The target was the DUF2218 domain-containing protein from Moraxella cuniculi.

Target sequence: MSQAVITTTDGLRIAKRLTNHWQHKFQISSLGDTGFVVHFPSAEVVLLPSADALQVEIRPVEGGSEPMDLAKLQSVVASHIDRMAGEVFDYQWHDA

Starting minibinder sequence: NPPLSREEIIRKIIDVIKDLILDIIELIRFIRRLARVQAALEEEEGEEEEEELEKEEAALEFLIQVLISDIIEDIIMIIELIRELLQ

In silico complex, binder last:
């Protein structure tokens, strides 16, 4: 599992825009009232907004159809969060 | 998971075309914002102000690249959906 937390007051808007963008490619699940899970072939990307942050987790899927490329997933997720926000954030990824 | 019906494929094509149009509009907005930043850089002489504008310029160039890649993916998706419709 890999995770990052970015500081933003727009976390929910960013998460909603991002899931709308990806809904044609991937299944989207709700997680609680404000969270989302995007189901990539090799990983689940979890978006957990709060009032002043957006927490992002990349969770590998056991038995996935494709091997997980963590560095590429981190790049794809970060670049698209940046696009939906219209600004570039600093991502401090913590790998477990 | 059953395959998409013809009606579902057509609706998905329309939805992706709508997203493509919105993405192109957003691309034009980013390009115009970049042009304004570049014009401001030509006139700015303060070191701190110039550094902030250069940071914004780099950020916009990156965001434009991501958006162009997404537009290309939308086009590819439309082509693949059309192929599925015609099979």
């Amino acid at each position: 599992m890999s995770q990052a937390v970015i500081t933003t007051t727009d976390g929910l808007r960013i998460a909603k825009r991002l899931t709308n963008h990806w809904q044609h490619k991937f299944q989207i699940s709700s997680l609680g009232d404000t969270g989302f899970v995007v189901h990539f072939p090799s990983a689940e990307v979890v978006l957990l907004p709060s009032a002043d942050a957006l927490q992002v987790e990349i969770r590998p899927v056991e038995g996935g159809s494709e091997p997980m490329d963590l560095a590429k997933l981190q790049s794809v997720v970060a670049s698209h969060i940046d696009r939906m926000a219209g600004e570039v954030f600093d991502y401090q990824w913590h790998d477990a | 998971n059953p395959p998409l019906s013809r009606e579902e494929i057509i609706r998905k094509i329309i939805d992706v075309i709508k997203d493509l149009i919105l993405d192109i509009i957003e691309l034009i907005r980013f390009i115009r914002r970049l042009a304004r930043v570049q014009a401001a850089l030509e006139e700015e002489e303060g070191e701190e102000e110039e550094e902030e504008l250069e940071k914004e310029e780099a950020a916009l160039e990156f965001l434009i690249q991501v958006l162009i890649s997404d537009i290309i993916e939308d086009i590819i998706m439309i082509i693949e959906l059309i192929r599925e419709l015609l099979q």

Every structure and outcome here was predicted by computer, and none was measured.

## Step 1: Lys12→Glu and Asp23→Asn

Both changes fell in the binder's first helix. Lys12 had rested against the target's His24 and hydrogen-bonded to its backbone, while Asp23 had formed a salt bridge with the target's Arg83.

The pair came out behind in the prediction, leaving the starting design as the incumbent. Glu12 only grazed His24, and Asn23 held Arg83 through a hydrogen bond instead. New contacts from the binder's Phe30 and Arg33 to the target's Gly86 apparently did not compensate. Either change could have caused the loss.

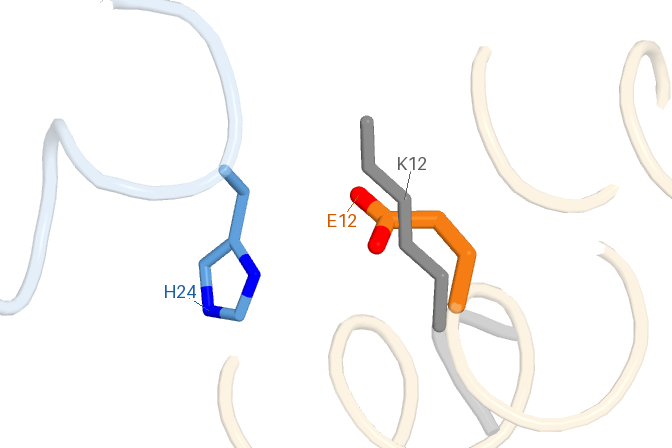
Lys12→Glu beside the target's His24, with the old side chain in gray, the new one in orange and the target residue in blue. These views use one predicted model apiece and draw its polar contacts as dashes; the text counts only contacts that most of the models share.

## Step 2: Asp70→Met

Asp70, in the binder's second helix, lay against the target's His21 and His80, hydrogen-bonded to His80 and formed a salt bridge with Arg83.

The prediction put the variant far behind, with no reliable placement on the target. Methionine is uncharged and a poor hydrogen-bond partner, so it probably could not replace a carboxylate among these polar side chains.

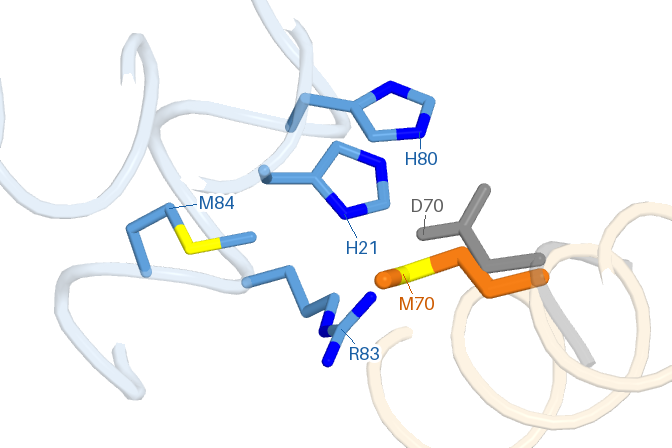
Asp70→Met overlaid on the incumbent's pose, with the target's His21, His80, Arg83 and Met84.

## Step 3: Glu26→Arg

On the binder's first helix, Glu26 had made salt bridges with the target's Arg17 and Arg83.

This change came out far behind, and no convincing complex emerged. Reversing the charge would put an arginine beside the target's own arginines, likely turning attraction into repulsion.

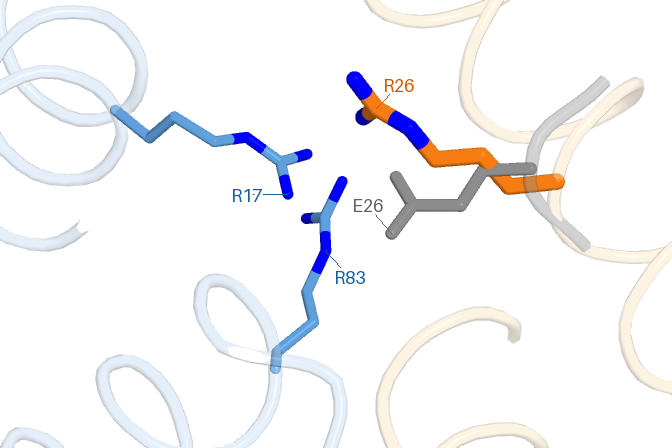
Glu26→Arg overlaid on the incumbent's pose, with the target's Arg17 and Arg83.

## Step 4: Glu73→Arg

The binder's Glu73, on the second helix, had paired its negative charge with the target's Lys25.

Arginine landed far behind the incumbent, and the prediction could not settle on how the chains met. The salt bridge probably mattered, and a positive side chain facing lysine may have added to the cost of losing it.

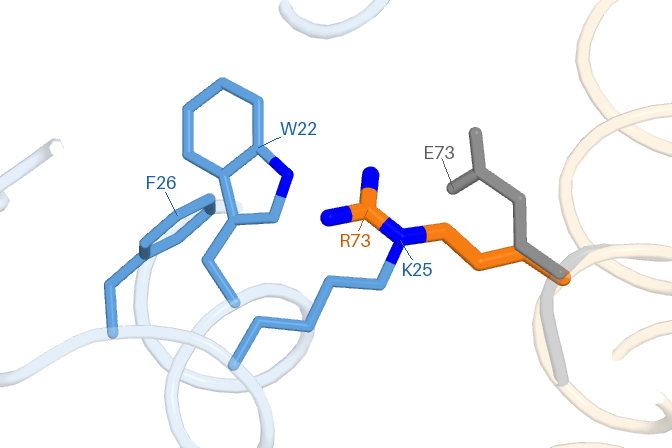
Glu73→Arg overlaid on the incumbent's pose, with the target's Trp22, Lys25 and Phe26.

## Step 5: Phe62→Tyr

Phe62, on the binder's second helix, had laid its ring against the target's Ser79, Asp82 and Val88.

Tyrosine came out ahead in the prediction, and this design became the incumbent. The ring kept Ser79 and Val88 but lost contact with Asp82. Elsewhere, the binder's Phe30 settled against the target's Gly86, and Arg33 of the binder hydrogen-bonded to that glycine's backbone. A ring bearing a hydroxyl may suit this partly polar patch, though no new hydrogen bond from Tyr62 appeared to explain the gain.

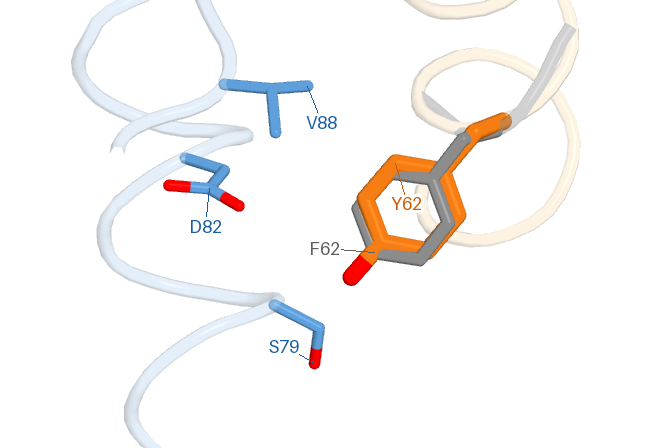
Phe62→Tyr with the target's Ser79, Asp82 and Val88.

## Step 6: Asp70→Met alongside Tyr62

Methionine was tried again at binder position 70, now in the design carrying Tyr62. The aspartate had still been engaging the target's His21, His80 and Arg83.

The result fell far behind the new incumbent and gave no dependable binding arrangement. Tyrosine at 62 evidently did not make the aspartate's polar contacts dispensable.

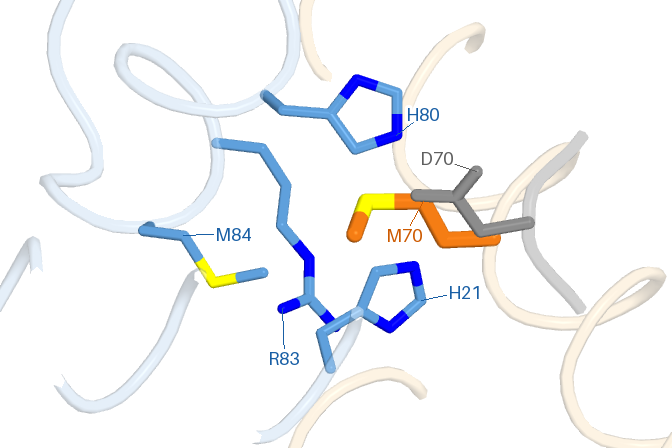
Asp70→Met with the target's His21, His80, Arg83 and Met84.

## Step 7: Leu63→Arg

Leu63, on the binder's second helix, had nestled against the target's Asp82 and the loop residues Gly86, Glu87 and Val88.

In the prediction, arginine came out far behind, and the binder's position was uncertain. Although Asp82 and Glu87 offered negative charges, this spot may call for a compact, nonpolar side chain that fits closely against the loop.

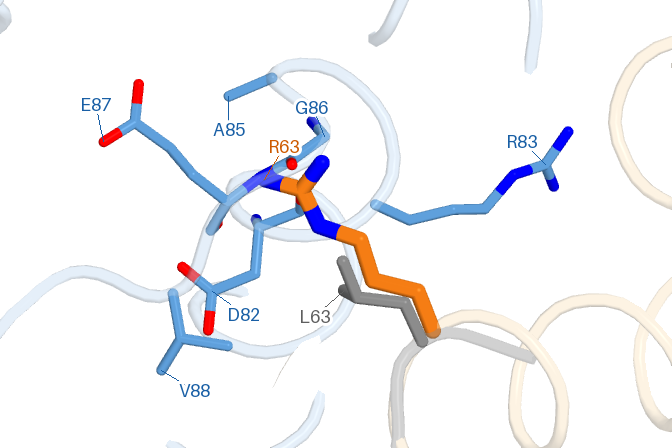
Leu63→Arg overlaid on the incumbent's pose, with the target's Asp82, Arg83 and Ala85 through Val88.

## Step 8: Glu26→Asp

This change shortened binder residue 26 by one carbon while keeping its charge. The glutamate had bridged to the target's Arg17 and Arg83.

Aspartate came out ahead and joined Tyr62 in the incumbent. The salt bridges remained, and the binder's Asp19 now touched and hydrogen-bonded to the target's His21. A shorter acid has less flexibility to lose on binding, and it may also have let the first helix sit more favorably.

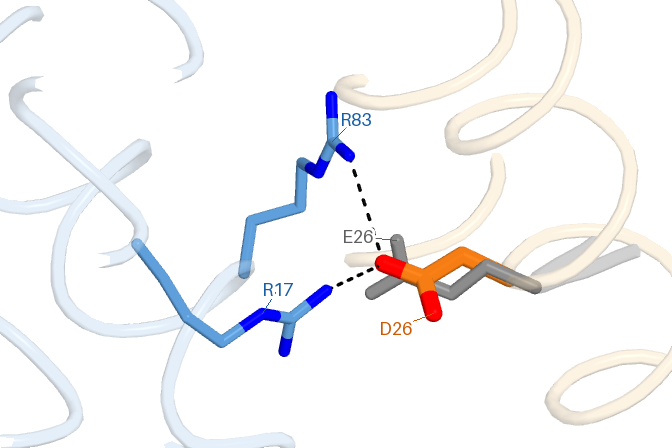
Glu26→Asp with the target's Arg17 and Arg83.

## Step 9: Glu47→Gly

Glu47 sat early in the binder's second helix and had no lasting contact with the target.

The variant finished about level with the incumbent and was not kept. Glycine made no consistent contact either. It tends to loosen helices, but any such cost went unseen at this position outside the interface.

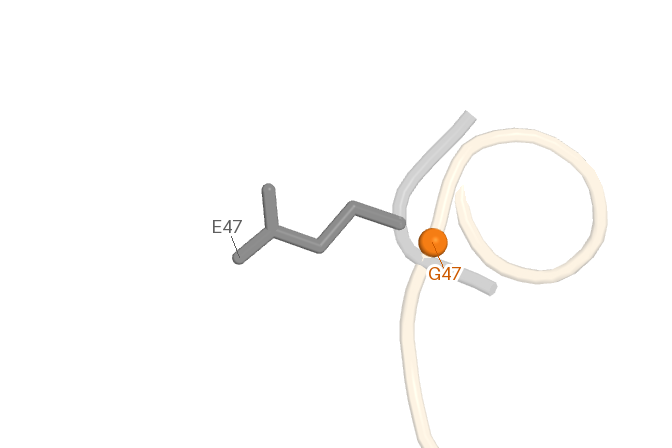
Glu47→Gly, with no target residue near enough to draw.

## Step 10: Leu67→Ala and Asp70→Met

These changes lay about a turn apart on the binder's second helix. Leu67 had leaned on the target's Arg83, while Asp70 had paired with that arginine and met the target's His21 and His80.

Together they came out far behind in the prediction. Ala67 still touched Arg83, and Met70 lay against the target's His21, His80, Arg83 and Met84, without the former hydrogen bond or salt bridge. The binder's Asp23 gained a salt bridge to the target's Arg17, and Asp26 of the binder pressed against Arg83. Given its earlier showings alone, Met70 was the likely cause: filling the space seemed no substitute for matching its chemistry.

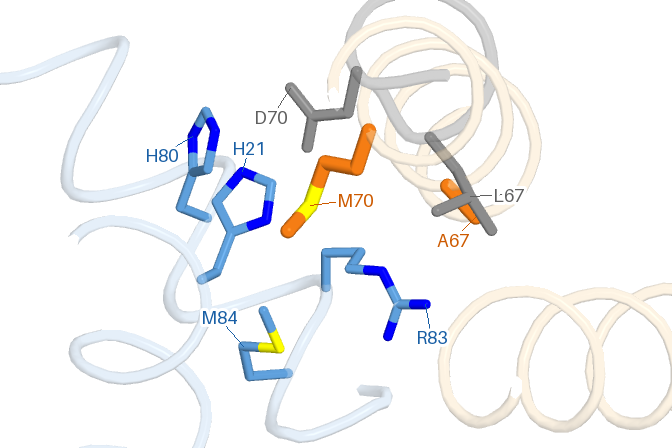
Asp70→Met and Leu67→Ala with the target's His21, His80, Arg83 and Met84.

## Step 11: Leu63→Glu and Glu73→Pro

In the incumbent's second helix, Leu63 touched the target's Asp82, Gly86 and Val88, and Glu73 bridged to the target's Lys25.

The double change ended far behind, without a trustworthy model of the complex. Glu63 would bring a negative charge near Asp82, while Pro73 would remove a salt bridge and could kink the helix. Both were plausible causes, and this step could not separate them.

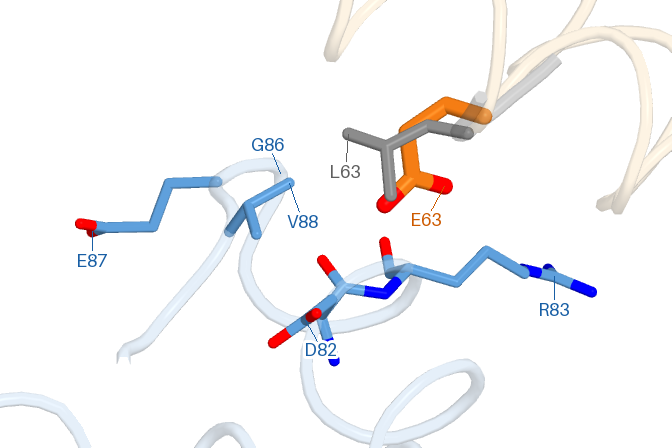
Leu63→Glu overlaid on the incumbent's pose, with the target's Asp82, Arg83, Gly86, Glu87 and Val88.

## Step 12: Tyr62→Ser

The binder's Tyr62 had rested on the target's Ser79 and Val88. Serine offered a hydroxyl on a much smaller side chain.

It came out far behind, and the prediction found no clear way to seat the binder. Since both phenylalanine and tyrosine had supported an interface, the ring's bulk and reach probably counted for more than a hydroxyl alone.

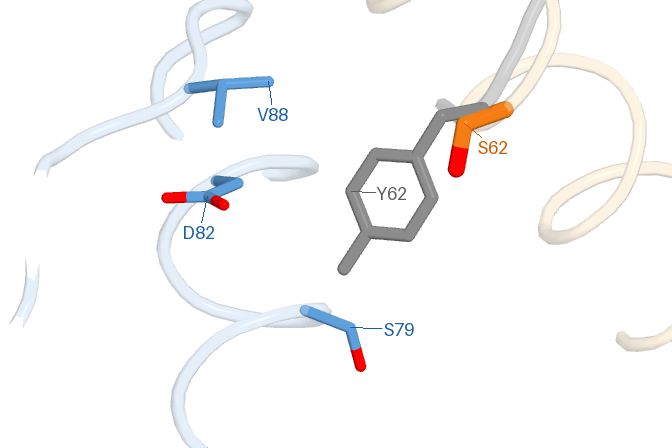
Tyr62→Ser overlaid on the incumbent's pose, with the target's Ser79, Asp82 and Val88.

## Step 13: Asp19→Asn

Asp19, on the binder's first helix, had touched the target's His21 and His24 and hydrogen-bonded to His21.

The prediction placed asparagine roughly even with the incumbent, which stayed as it was. Asn19 retained the hydrogen bond and the His24 contact, though it no longer lay snugly against His21. This suggested that hydrogen bonding here did not require a charge.

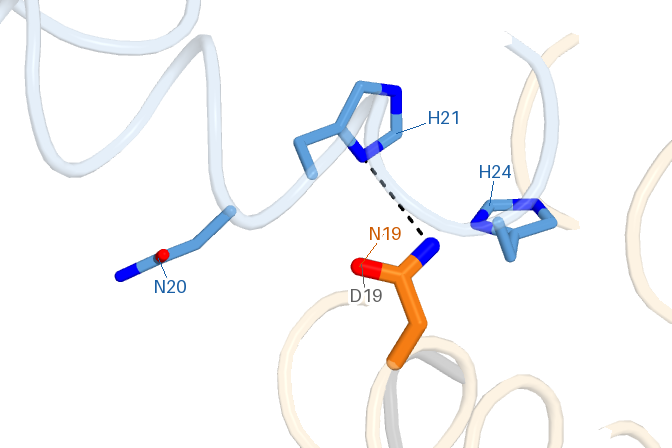
Asp19→Asn with the target's Asn20, His21 and His24.

## Step 14: Pro3→Asn

Pro3 lay in the loop at the start of the binder, without any persistent target contact.

The change came out neither ahead nor behind to any clear degree, and was dropped. Asn3 also stayed out of the interface, which probably explained the indifference.

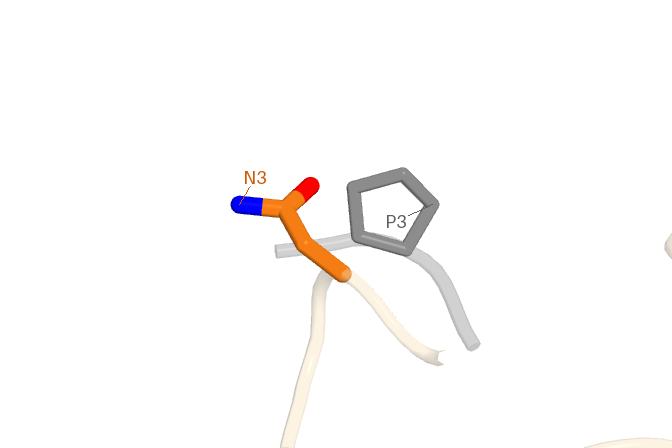
Pro3→Asn, with no target residue near enough to draw.

## Step 15: Asp19→Asn and Leu67→Ala

This step changed both binder helices. Asp19 had contacted the target's His21 and His24, and Leu67 had lain against the target's Arg83.

The combination came out ahead in the prediction and became the incumbent. Asn19 kept the His21 hydrogen bond and the His24 contact. Ala67 only brushed Arg83, while the binder's Asp23 and Leu63 now fitted against that arginine.

Because Asn19 alone had made little difference, the gain pointed to Ala67, by itself or together with Asn19. A smaller side chain may have let its neighbors close around Arg83, with Asp70 in place this time, unlike in step 10.

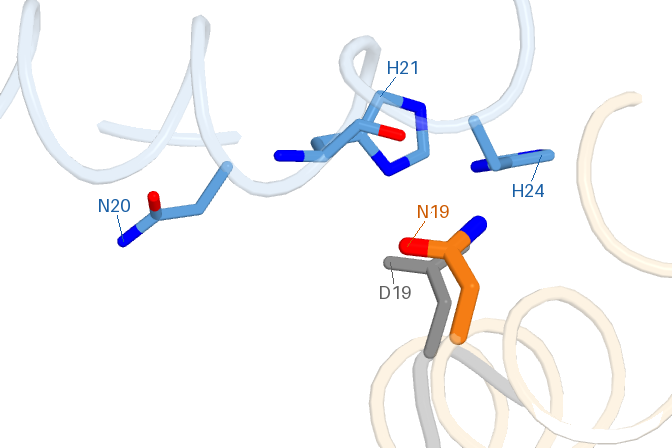
Asp19→Asn with the target's Asn20, His21 and His24.

## Step 16: Tyr62→Phe and Glu73→Val

On the binder's second helix, Tyr62 had contacted the target's Ser79 and Val88, and Glu73 had paired with the target's Lys25.

The prediction left this pair far behind, with no credible docked structure. Returning to phenylalanine undid an earlier gain, but that residue had been compatible with the starting interface. Valine, which removed the salt bridge and is less suited to helices, was therefore the stronger suspect, though it was never tried alone.

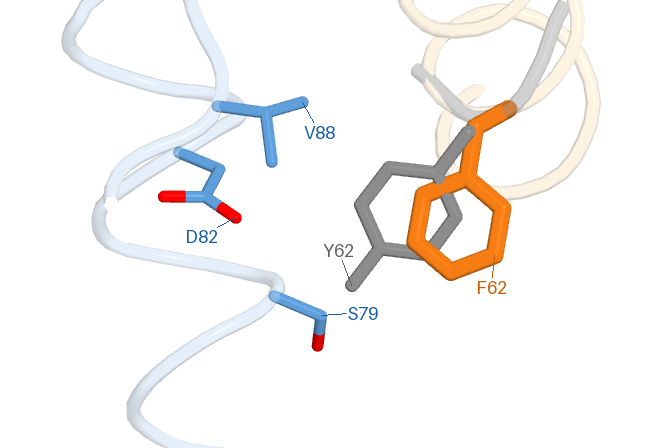
Tyr62→Phe overlaid on the incumbent's pose, with the target's Ser79, Asp82 and Val88.

## The final design

The best design was the one from step 15, carrying Asp19→Asn, Glu26→Asp, Phe62→Tyr and Leu67→Ala. It came out far ahead of the start, with a confidently predicted interface.

Final sequence: NPPLSREEIIRKIIDVIKNLILDIIDLIRFIRRLARVQAALEEEEGEEEEEELEKEEAALEYLIQVAISDIIEDIIMIIELIRELLQ

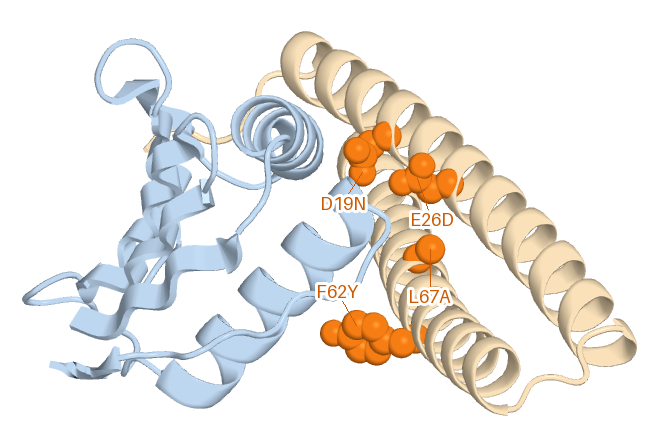
The whole final complex, with the target in pale blue, the binder in pale orange and the side chains that differ from the start as orange spheres.

## What this target wants

The predictions favored acidic binder residues facing the target's basic ones. Asp70 met His21, His80 and Arg83, Glu73 paired with Lys25, and position 26 reached Arg17 and Arg83, with aspartate preferred over glutamate. The binder's Asp23 also bridged to Arg83, though its contribution was never isolated.

Near the target's Gly86 and Val88, they favored an aromatic ring at binder position 62, preferably tyrosine, and leucine at 63. Position 19 accepted either aspartate or asparagine as a hydrogen-bond partner for the target's His21, and a small alanine at 67 did well alongside Asn19. The binder's Val16, Phe30, Arg33, Ala59, Val66 and Met77 completed the modelled interface but were never varied.

The predictions argued against methionine at binder position 70, arginine at 26, 63 or 73, and shrinking the ring at 62 to serine. Changes outside the interface made little difference, whereas every design that gave up the acid at 26, 70 or 73 came out far behind.